Biochemist: The target is the UPF0223 protein YfdD from Lentilactobacillus kefiri: MADGYEYPLIDGLNVDEIIDVVNFYQMVEQAYEQSGGVKRSDFLAAYRKFQKILPSKMEEKQLEREFENRSGYDAYQVIKASKDAQSVNLKIHEA

The starting design is an 80-residue minibinder: DEEKLSEEEIYEMEEEFEQSLAKFQQNFIERAAEELEEAAGGDDPEEVIKRLERRFRRFLNAEEQLRKQFDRIIEKHLRQ

The two are predicted to dock like this:
């Protein structure tokens, strides 16, 4: 699969906010791609920042959908897995 | 006018961007190191190399995307 996709962004973000949004997407990629997945604590911290940056839940869902369209990765699967407080790492076995 | 940036303000924004970018680059290095440690845990070396190459290409694309967004921010403040 090509690795040339761009991360979906909204207008009006400063540089640090763009980096935080990109970091969230990269945590989702890690949960799918890396055999050990992504550390739950790191993912939750990234997800909290991602949510705080976005002006509404509607825009959050739109960005997550667009990211899935480009990457094939469903951010919601990782978010759902993160609700299990006993998990140390989040690993998704789907593409 | 308040919409135009002074030379000092531009310099400060450029310094902040470079600091943010350096943190972004460091985060990539740490993730790559973690992936190499997993390779020591028994992963197929060829698959690890493919994943790291993919992550590196994706990192370069993300860095380019960040630079473009920073340029757009600066341009907005310089527009007449």
């Amino acid at each position: 699969m090509a690795d040339g996709y761009e991360y979906p962004l909204i207008d009006g973000l400063n540089v640090d906010e763009i980096i935080d949004v990109v970091n969230f997407y990269q945590m989702v990629e890690q949960a799918y791609e890396q055999s050990g997945g992504v550390k739950r604590s790191d993912f939750l911290a990234a997800y909290r920042k991602f949510q705080k940056i976005l002006p509404s839940k509607m825009e959050e869902k739109q960005l997550e959908r667009e990211f899935e369209n480009r990457s094939g990765y469903d951010a919601y699967q990782v978010i759902k897995a993160s609700k299990d407080a006993q998990s140390v790492n989040l690993k998704i076995h789907e593409a | 006018d308040e919409e135009k940036l002074s030379e000092e303000e531009i310099y400060e924004m450029e310094e902040e961007f470079e600091q943010s970018l350096a943190k972004f680059q460091q985060n990539f290095i740490e993730r790559a190191a973690e992936e190499l440690e997993e390779a020591a845990g028994g992963d197929d070396p060829e698959e690890v190399i493919k994943r790291l190459e993919r992550r590196f290409r994706r990192f370069l694309n993300a860095e380019e995307q960040l630079r473009k967004q920073f340029d757009r921010i600066i341009e907005k403040h310089l527009r007449q």

How does it sit?

Structural biologist: It lays two helices against the target. The binder's Phe17, Phe24, Leu66 and Phe70 cover a hydrophobic patch formed by the target's Val15, Ile18, Ile19 and Val22. Further along, binder Arg54, Arg55 and Arg58 form salt bridges among the target's Asp3, Glu29 and Glu33, while binder Asn61 and Gln65 hydrogen-bond to the backbone of its N-terminal loop. All structures and binding effects here are computed rather than measured, and may be mistaken.

Biochemist: Take the best design so far as the parent. What do F17W, F24Y and N27Q do to it?

Structural biologist: The predicted effect is strongly negative. On the first helix, Trp17 still meets the target's Val15, and Gln27 is as marginal as the asparagine was. Tyr24 keeps the target's Ile19 but loses Val22. That may contribute, though the edits can't be separated.

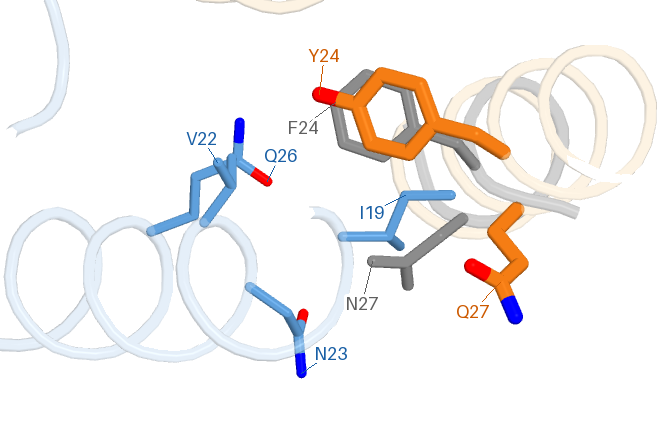
F24Y and N27Q by the target's Ile19, Val22, Asn23 and Gln26, with old side chains gray, new ones orange and target residues blue. Here and below, any dashes link polar atoms that lie close in one sampled model; the description keeps to bonds found in a majority of the models.

Biochemist: What about I29A with I73E?

Structural biologist: They are expected to enhance affinity, and this variant becomes the parent. Binder position 29 has no lasting target contact either way. On the second helix, Ile73 rested against the target's Asn14, whereas Glu73 hydrogen-bonds to the backbone of Val15. A carboxylate plausibly suits the exposed amides where a target helix begins. Binder Arg51 also gains a backbone hydrogen bond to the target's Glu33.

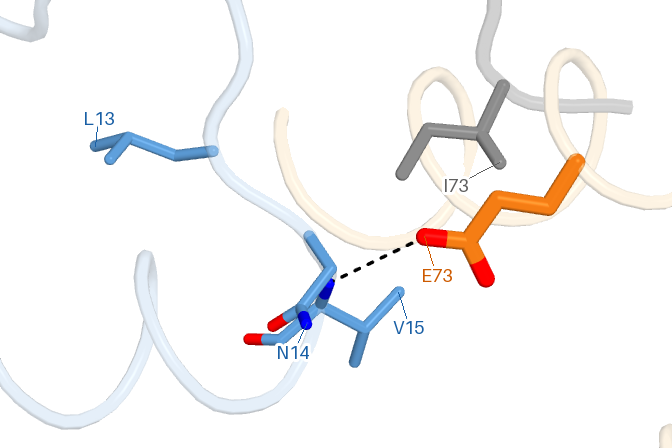
I73E beside the target's Leu13, Asn14 and Val15.

Biochemist: And R54Y with E73Q?

Structural biologist: A large reduction in affinity is expected. Arg54 lay against the target's Asp3, but tyrosine only grazes that region. Gln73 bonds to the backbone of the target's Leu13 instead of Val15, and binder Arg51 loses Glu33. Either edit could be responsible.

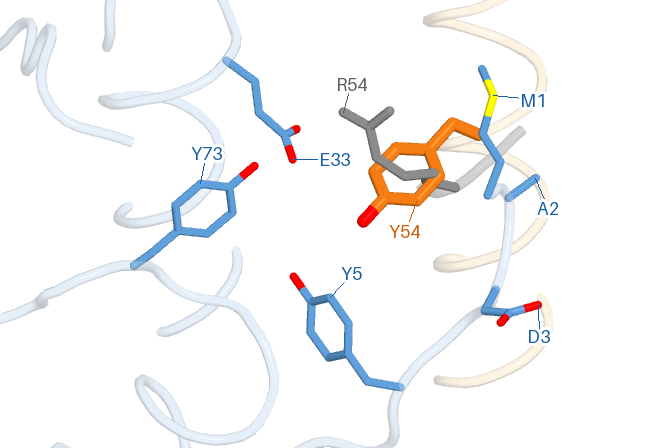
R54Y near the target's Met1, Ala2, Asp3, Tyr5 and Glu33.

Biochemist: How do S20L, A62I and L66V fare?

Structural biologist: Their predicted effect is very negative. Leu20 trades a hydrogen bond to the target's Asp16 for contact with Val15, Ile18 and Ile19, but the shortened side chain at binder position 66 lets go of those same residues. Ile62 keeps alanine's partners, the target's Tyr7 and Val22. Covering the patch from position 20 may be no substitute for Leu66.

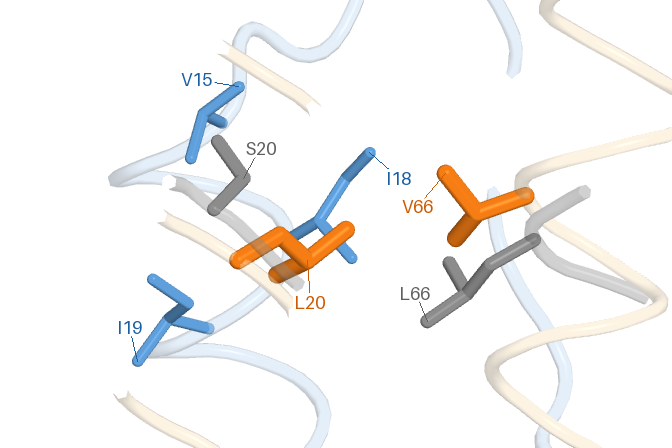
S20L and L66V by the target's Val15, Ile18 and Ile19, with the old binder laid onto the new pose.

Biochemist: What happens with A62L and E73L?

Structural biologist: Affinity is expected to fall sharply. Leu62 finds no partners beyond the target's Tyr7 and Val22, so its bulk may crowd the site. Leu73 has no side-chain group to bond with the target's Val15 backbone, and it loses contact.

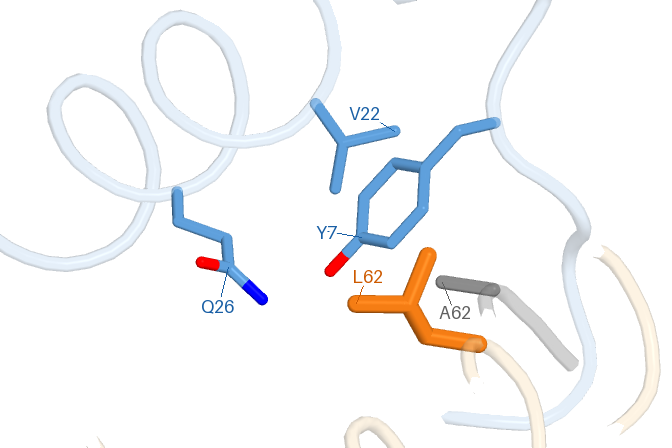
A62L among the target's Tyr7, Val22 and Gln26.

Biochemist: And R58H with N61Q?

Structural biologist: The predicted effect is negative, and large. Arg58 formed salt bridges with the target's Glu29 and Glu33, hydrogen-bonded to Tyr5 and lay against Tyr7. Histidine, shorter and mostly uncharged, only touches Tyr5. Gln61 also gives up asparagine's bonds to the backbone of the target's Gly4 and Tyr5.

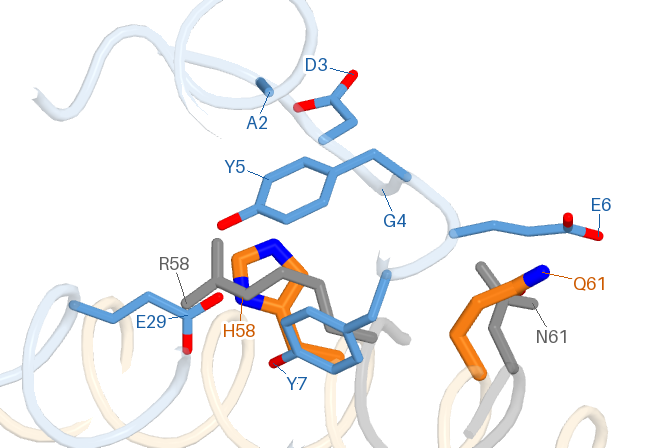
R58H and N61Q by the target's Gly4, Tyr5, Glu6, Tyr7 and Glu29.

Biochemist: What of F24S, E34Q and N61Y?

Structural biologist: They are expected to reduce affinity greatly. Little Ser24 no longer reaches the target's Val22, and binder position 34 stays off the interface. Tyr61 replaces the backbone bonds with one to the target's Glu6, while binder Arg58 loses its salt bridge to Glu33. Both ends of the interface seem to suffer.

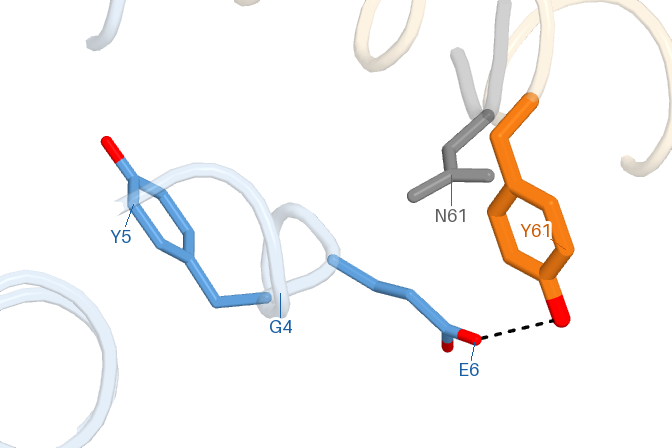
N61Y beside the target's Gly4, Tyr5 and Glu6.

Biochemist: How about R31S and A62G?

Structural biologist: Here the predicted effect is negative. Arg31 hydrogen-bonded to the target's Asn23 and Gln26, and serine bonds to Gln30 instead. Gly62, lacking a methyl group, loses the target's Val22 and only brushes Tyr7. Since larger residues at 62 also appear in poorer variants, alanine may be the size that fits.

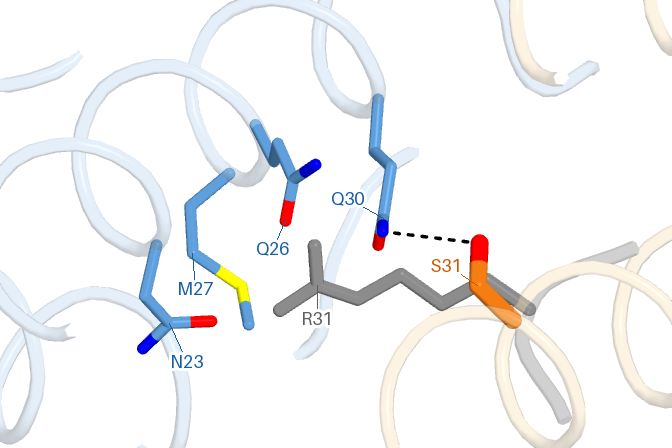
R31S near the target's Asn23, Gln26 and Gln30.

Biochemist: What do D43R, R51K and R58L do?

Structural biologist: They are expected to reduce affinity. Binder loop position 43 still just skims the target's Ser35, and Lys51 keeps arginine's contacts with Glu33. Leu58 stays against the target's Tyr5 and Tyr7 but loses the hydrogen bond and salt bridges, which suggests that hydrophobic contact alone is insufficient there.

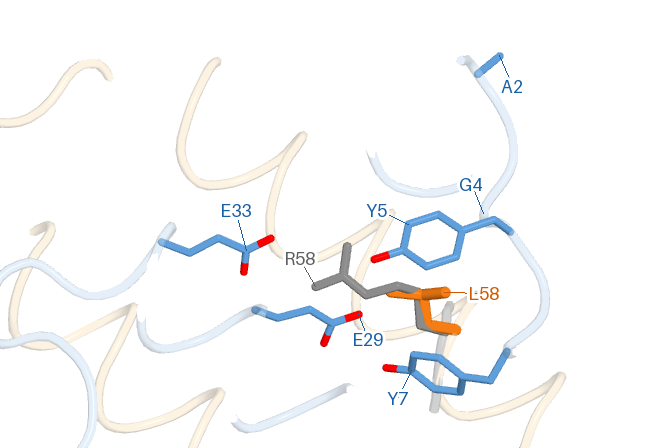
R58L by the target's Tyr5, Tyr7, Glu29 and Glu33.

Biochemist: And R55S with N61V?

Structural biologist: The predicted effect is neutral, so the parent stays. Ser55 drops arginine's salt bridge to the target's Glu33 and its hydrogen bond to Gln34. Val61 replaces backbone bonds with nonpolar contact against the target's Gly4 and Glu6. Either those polar contacts are worth little, or one edit offsets the other.

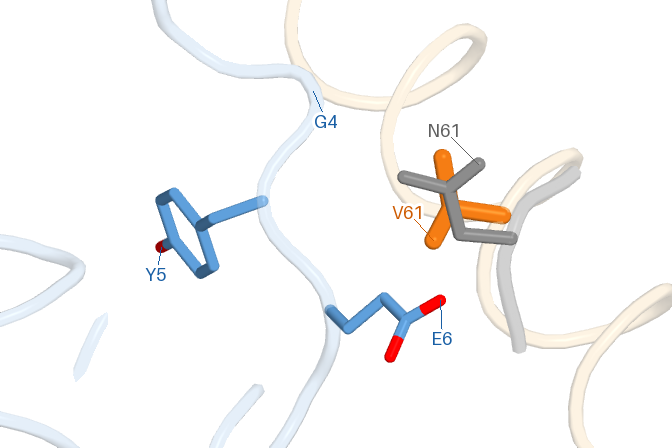
N61V against the target's Gly4, Tyr5 and Glu6.

Biochemist: What about F24L and F70Y?

Structural biologist: Their predicted effect is negative. Leu24 scarcely reaches the target's Ile19 and Val22, which the phenyl ring covered, and Tyr70 loses an already faint contact with Val15. Binder Lys23 gains a salt bridge to the target's Asp16, apparently too little to make up for the thinner packing.

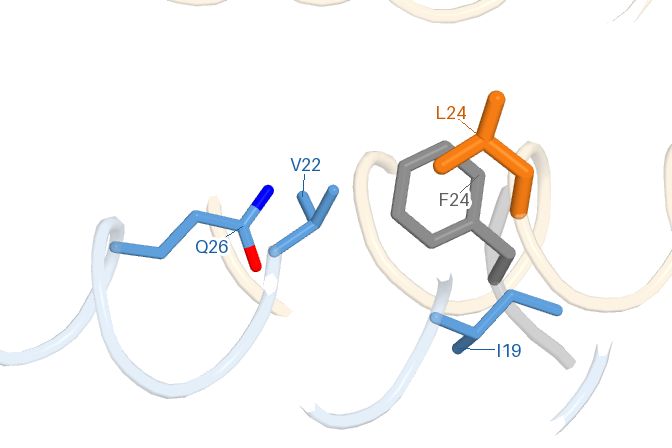
F24L by the target's Ile19, Val22 and Gln26.

Biochemist: And F24Y with R54V?

Structural biologist: Reduced affinity is expected. Tyr24 again loses the target's Val22. Val54 touches the target's Met1 and Asp3, while binder Arg51 comes away from Glu33. The cost can't be assigned to either edit.

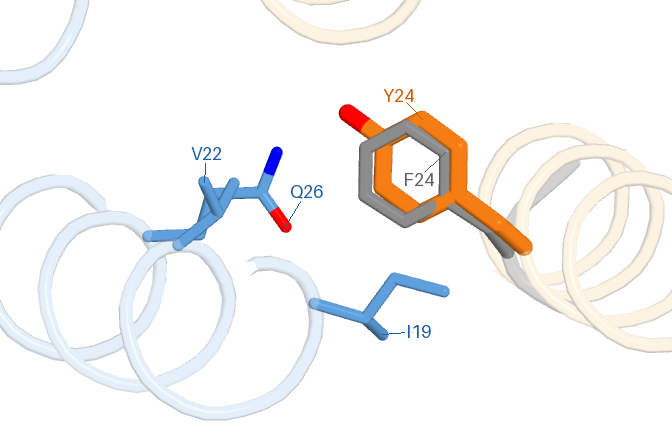
F24Y by the target's Ile19, Val22 and Gln26.

Biochemist: How do N27F and R54I fare?

Structural biologist: The predicted effect is strongly negative. Phe27 adds contact with the target's Asn23 and Gln26, polar partners for a phenyl ring. Ile54 meets the target's Met1 and Asp3, and binder Arg51 loses Glu33, as it did with tyrosine or valine at 54. Those side chains may shift how this end of the helix sits.

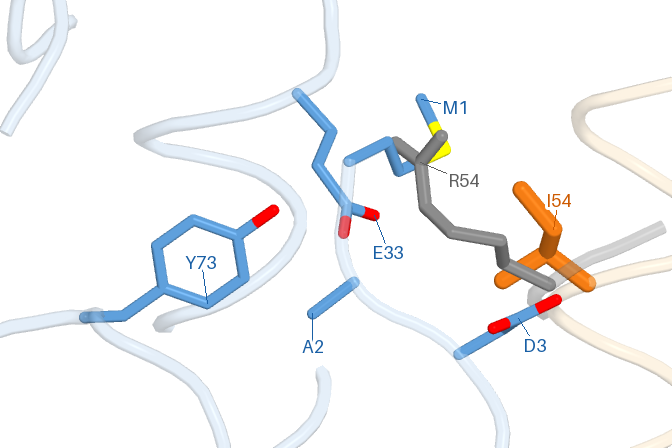
R54I near the target's Met1, Ala2, Asp3 and Glu33.

Biochemist: What happens with R54G and N61L?

Structural biologist: The pair is expected to enhance affinity, and it carries forward as the new parent. Gly54 all but gives up contact with the target's Asp3, and binder Arg58 now bonds to that residue's backbone. Leu61 exchanges asparagine's backbone bonds for packing against the target's Tyr5 and Glu6. Glycine may make room for the loop while leucine supports it, but neither edit is isolated.

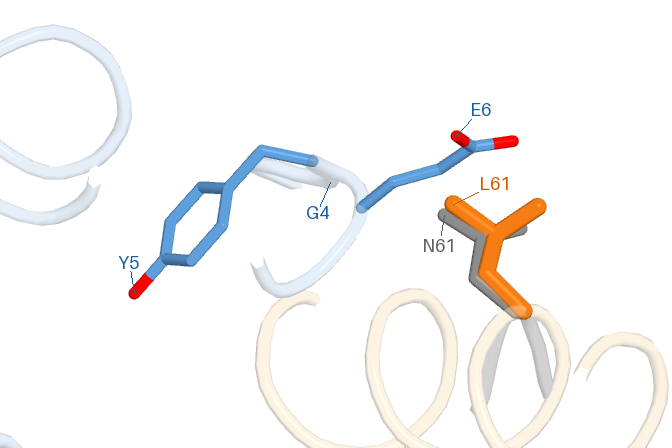
N61L against the target's Gly4, Tyr5 and Glu6.

Biochemist: And R55Y with R58K?

Structural biologist: A steep drop in affinity is expected. Tyr55 loses the links to the target's Glu33 and Gln34. Lys58 keeps both salt bridges but loses the hydrogen bonds to the target's Asp3 and Tyr5 and the contact with its tyrosine rings. I infer that arginine's flat guanidinium group offers more than charge, though Tyr55 may share the blame.

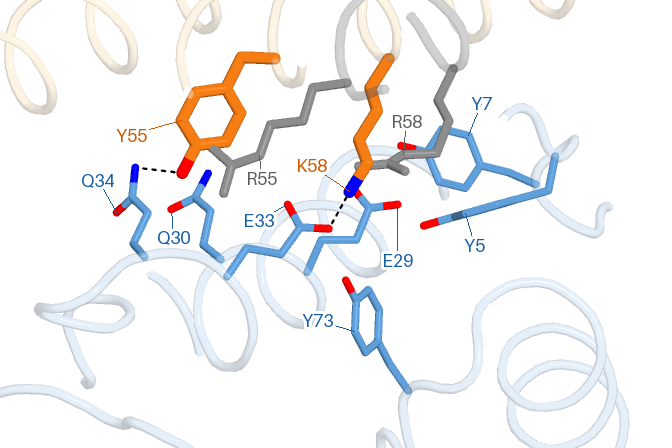
R58K and R55Y by the target's Tyr5, Tyr7, Glu29, Glu33 and Gln34.

Biochemist: What of F24Y with Q65M?

Structural biologist: Expected affinity is essentially unchanged, and neither edit is kept. Met65 retains contact with the target's Leu9 but loses the bond to Tyr7's backbone. This time Tyr24 holds both Ile19 and Val22 of the target, so tyrosine itself need not be the cause of the earlier losses.

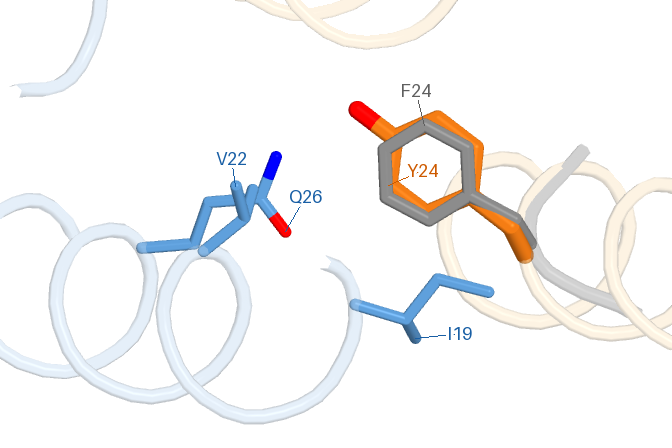
F24Y against the target's Ile19, Val22 and Gln26.

Biochemist: How about R51H and E53I?

Structural biologist: The predicted effect is neutral, leaving the parent in place. His51 touches the target's Glu33 and bonds to its backbone as arginine did, so a full positive charge seems unnecessary. Binder position 53 loses only a fleeting contact with the target's Met1 and Ala2.

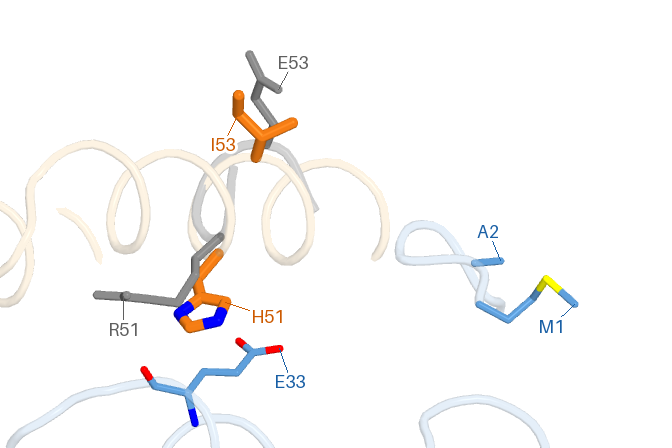
R51H and E53I near the target's Met1, Ala2 and Glu33.

Biochemist: What do E35I, A39G and R51I do?

Structural biologist: Their predicted effect is positive, making this the parent. Ile35 lies against the target's Gln34, as the glutamate did, and Ile51 stays against Glu33 without the backbone bond. Gly39 makes no lasting contact, while binder Glu38 switches its hydrogen bond from the target's Gln34 to the backbone of Ser35. The isoleucines may suit the nonpolar stems of their partners, but the contacts don't clearly explain the gain.

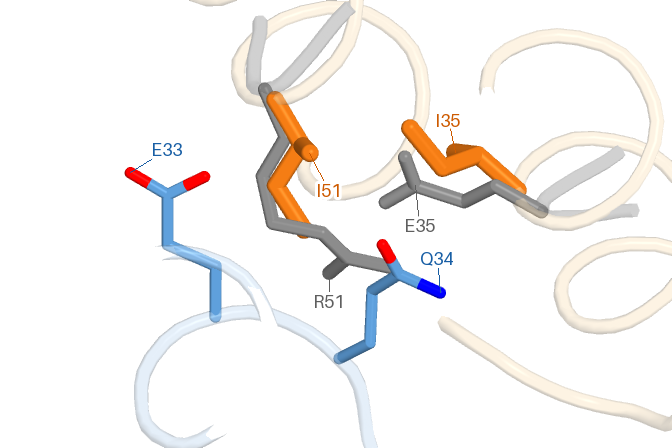
R51I and E35I against the target's Glu33 and Gln34.

Biochemist: And R31K with E53D?

Structural biologist: No real change in affinity is expected, so the parent stands. Lys31 bonds to the target's Gln30 in place of arginine's contacts with Asn23 and Gln26, suggesting some freedom along this polar stretch. Asp53 brings a like charge near the target's Asp3, with no evident net cost.

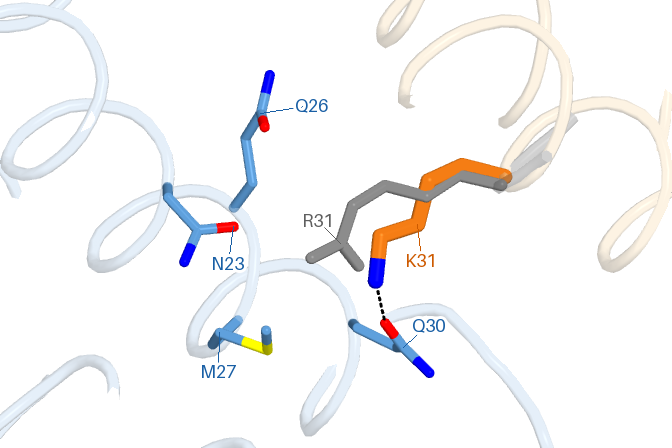
R31K near the target's Asn23, Gln26 and Gln30.

Biochemist: Which design is best overall?

Structural biologist: The one carrying I29A, E35I, A39G, R51I, R54G, N61L and I73E. Its interface is modelled with confidence, and its expected affinity is far above that of the starting design.

Its sequence is: DEEKLSEEEIYEMEEEFEQSLAKFQQNFAERAAEILEEGAGGDDPEEVIKILEGRFRRFLLAEEQLRKQFDREIEKHLRQ

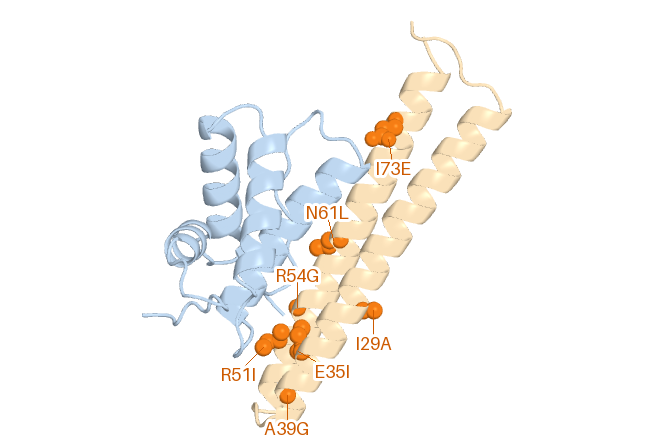
The final complex, with the target pale blue, the binder pale orange and side chains that differ from the start as orange spheres.

Biochemist: So what does this target want from a binder?

Structural biologist: The edits came in groups, so single-position preferences are inferences. For the target's patch of Val15, Ile18, Ile19 and Val22, the predictions favor an aromatic ring at binder position 24 and leucine at 66, with alanine at 62 beside the target's Tyr7. They favor arginine at 58, linking the target's N-terminal loop to Glu29 and Glu33, and glutamate at 73 to meet the Val15 backbone. Around these, they favor binder Gly54 with Leu61 along the loop, and Ile35 and Ile51 by the target's Gln34 and Glu33, while positions 31 and 53 look more tolerant. They argue against replacing Arg58, even with lysine, shrinking 24 or 66, resizing 62, removing the carboxylate at 73, or putting aromatic or beta-branched side chains at 54.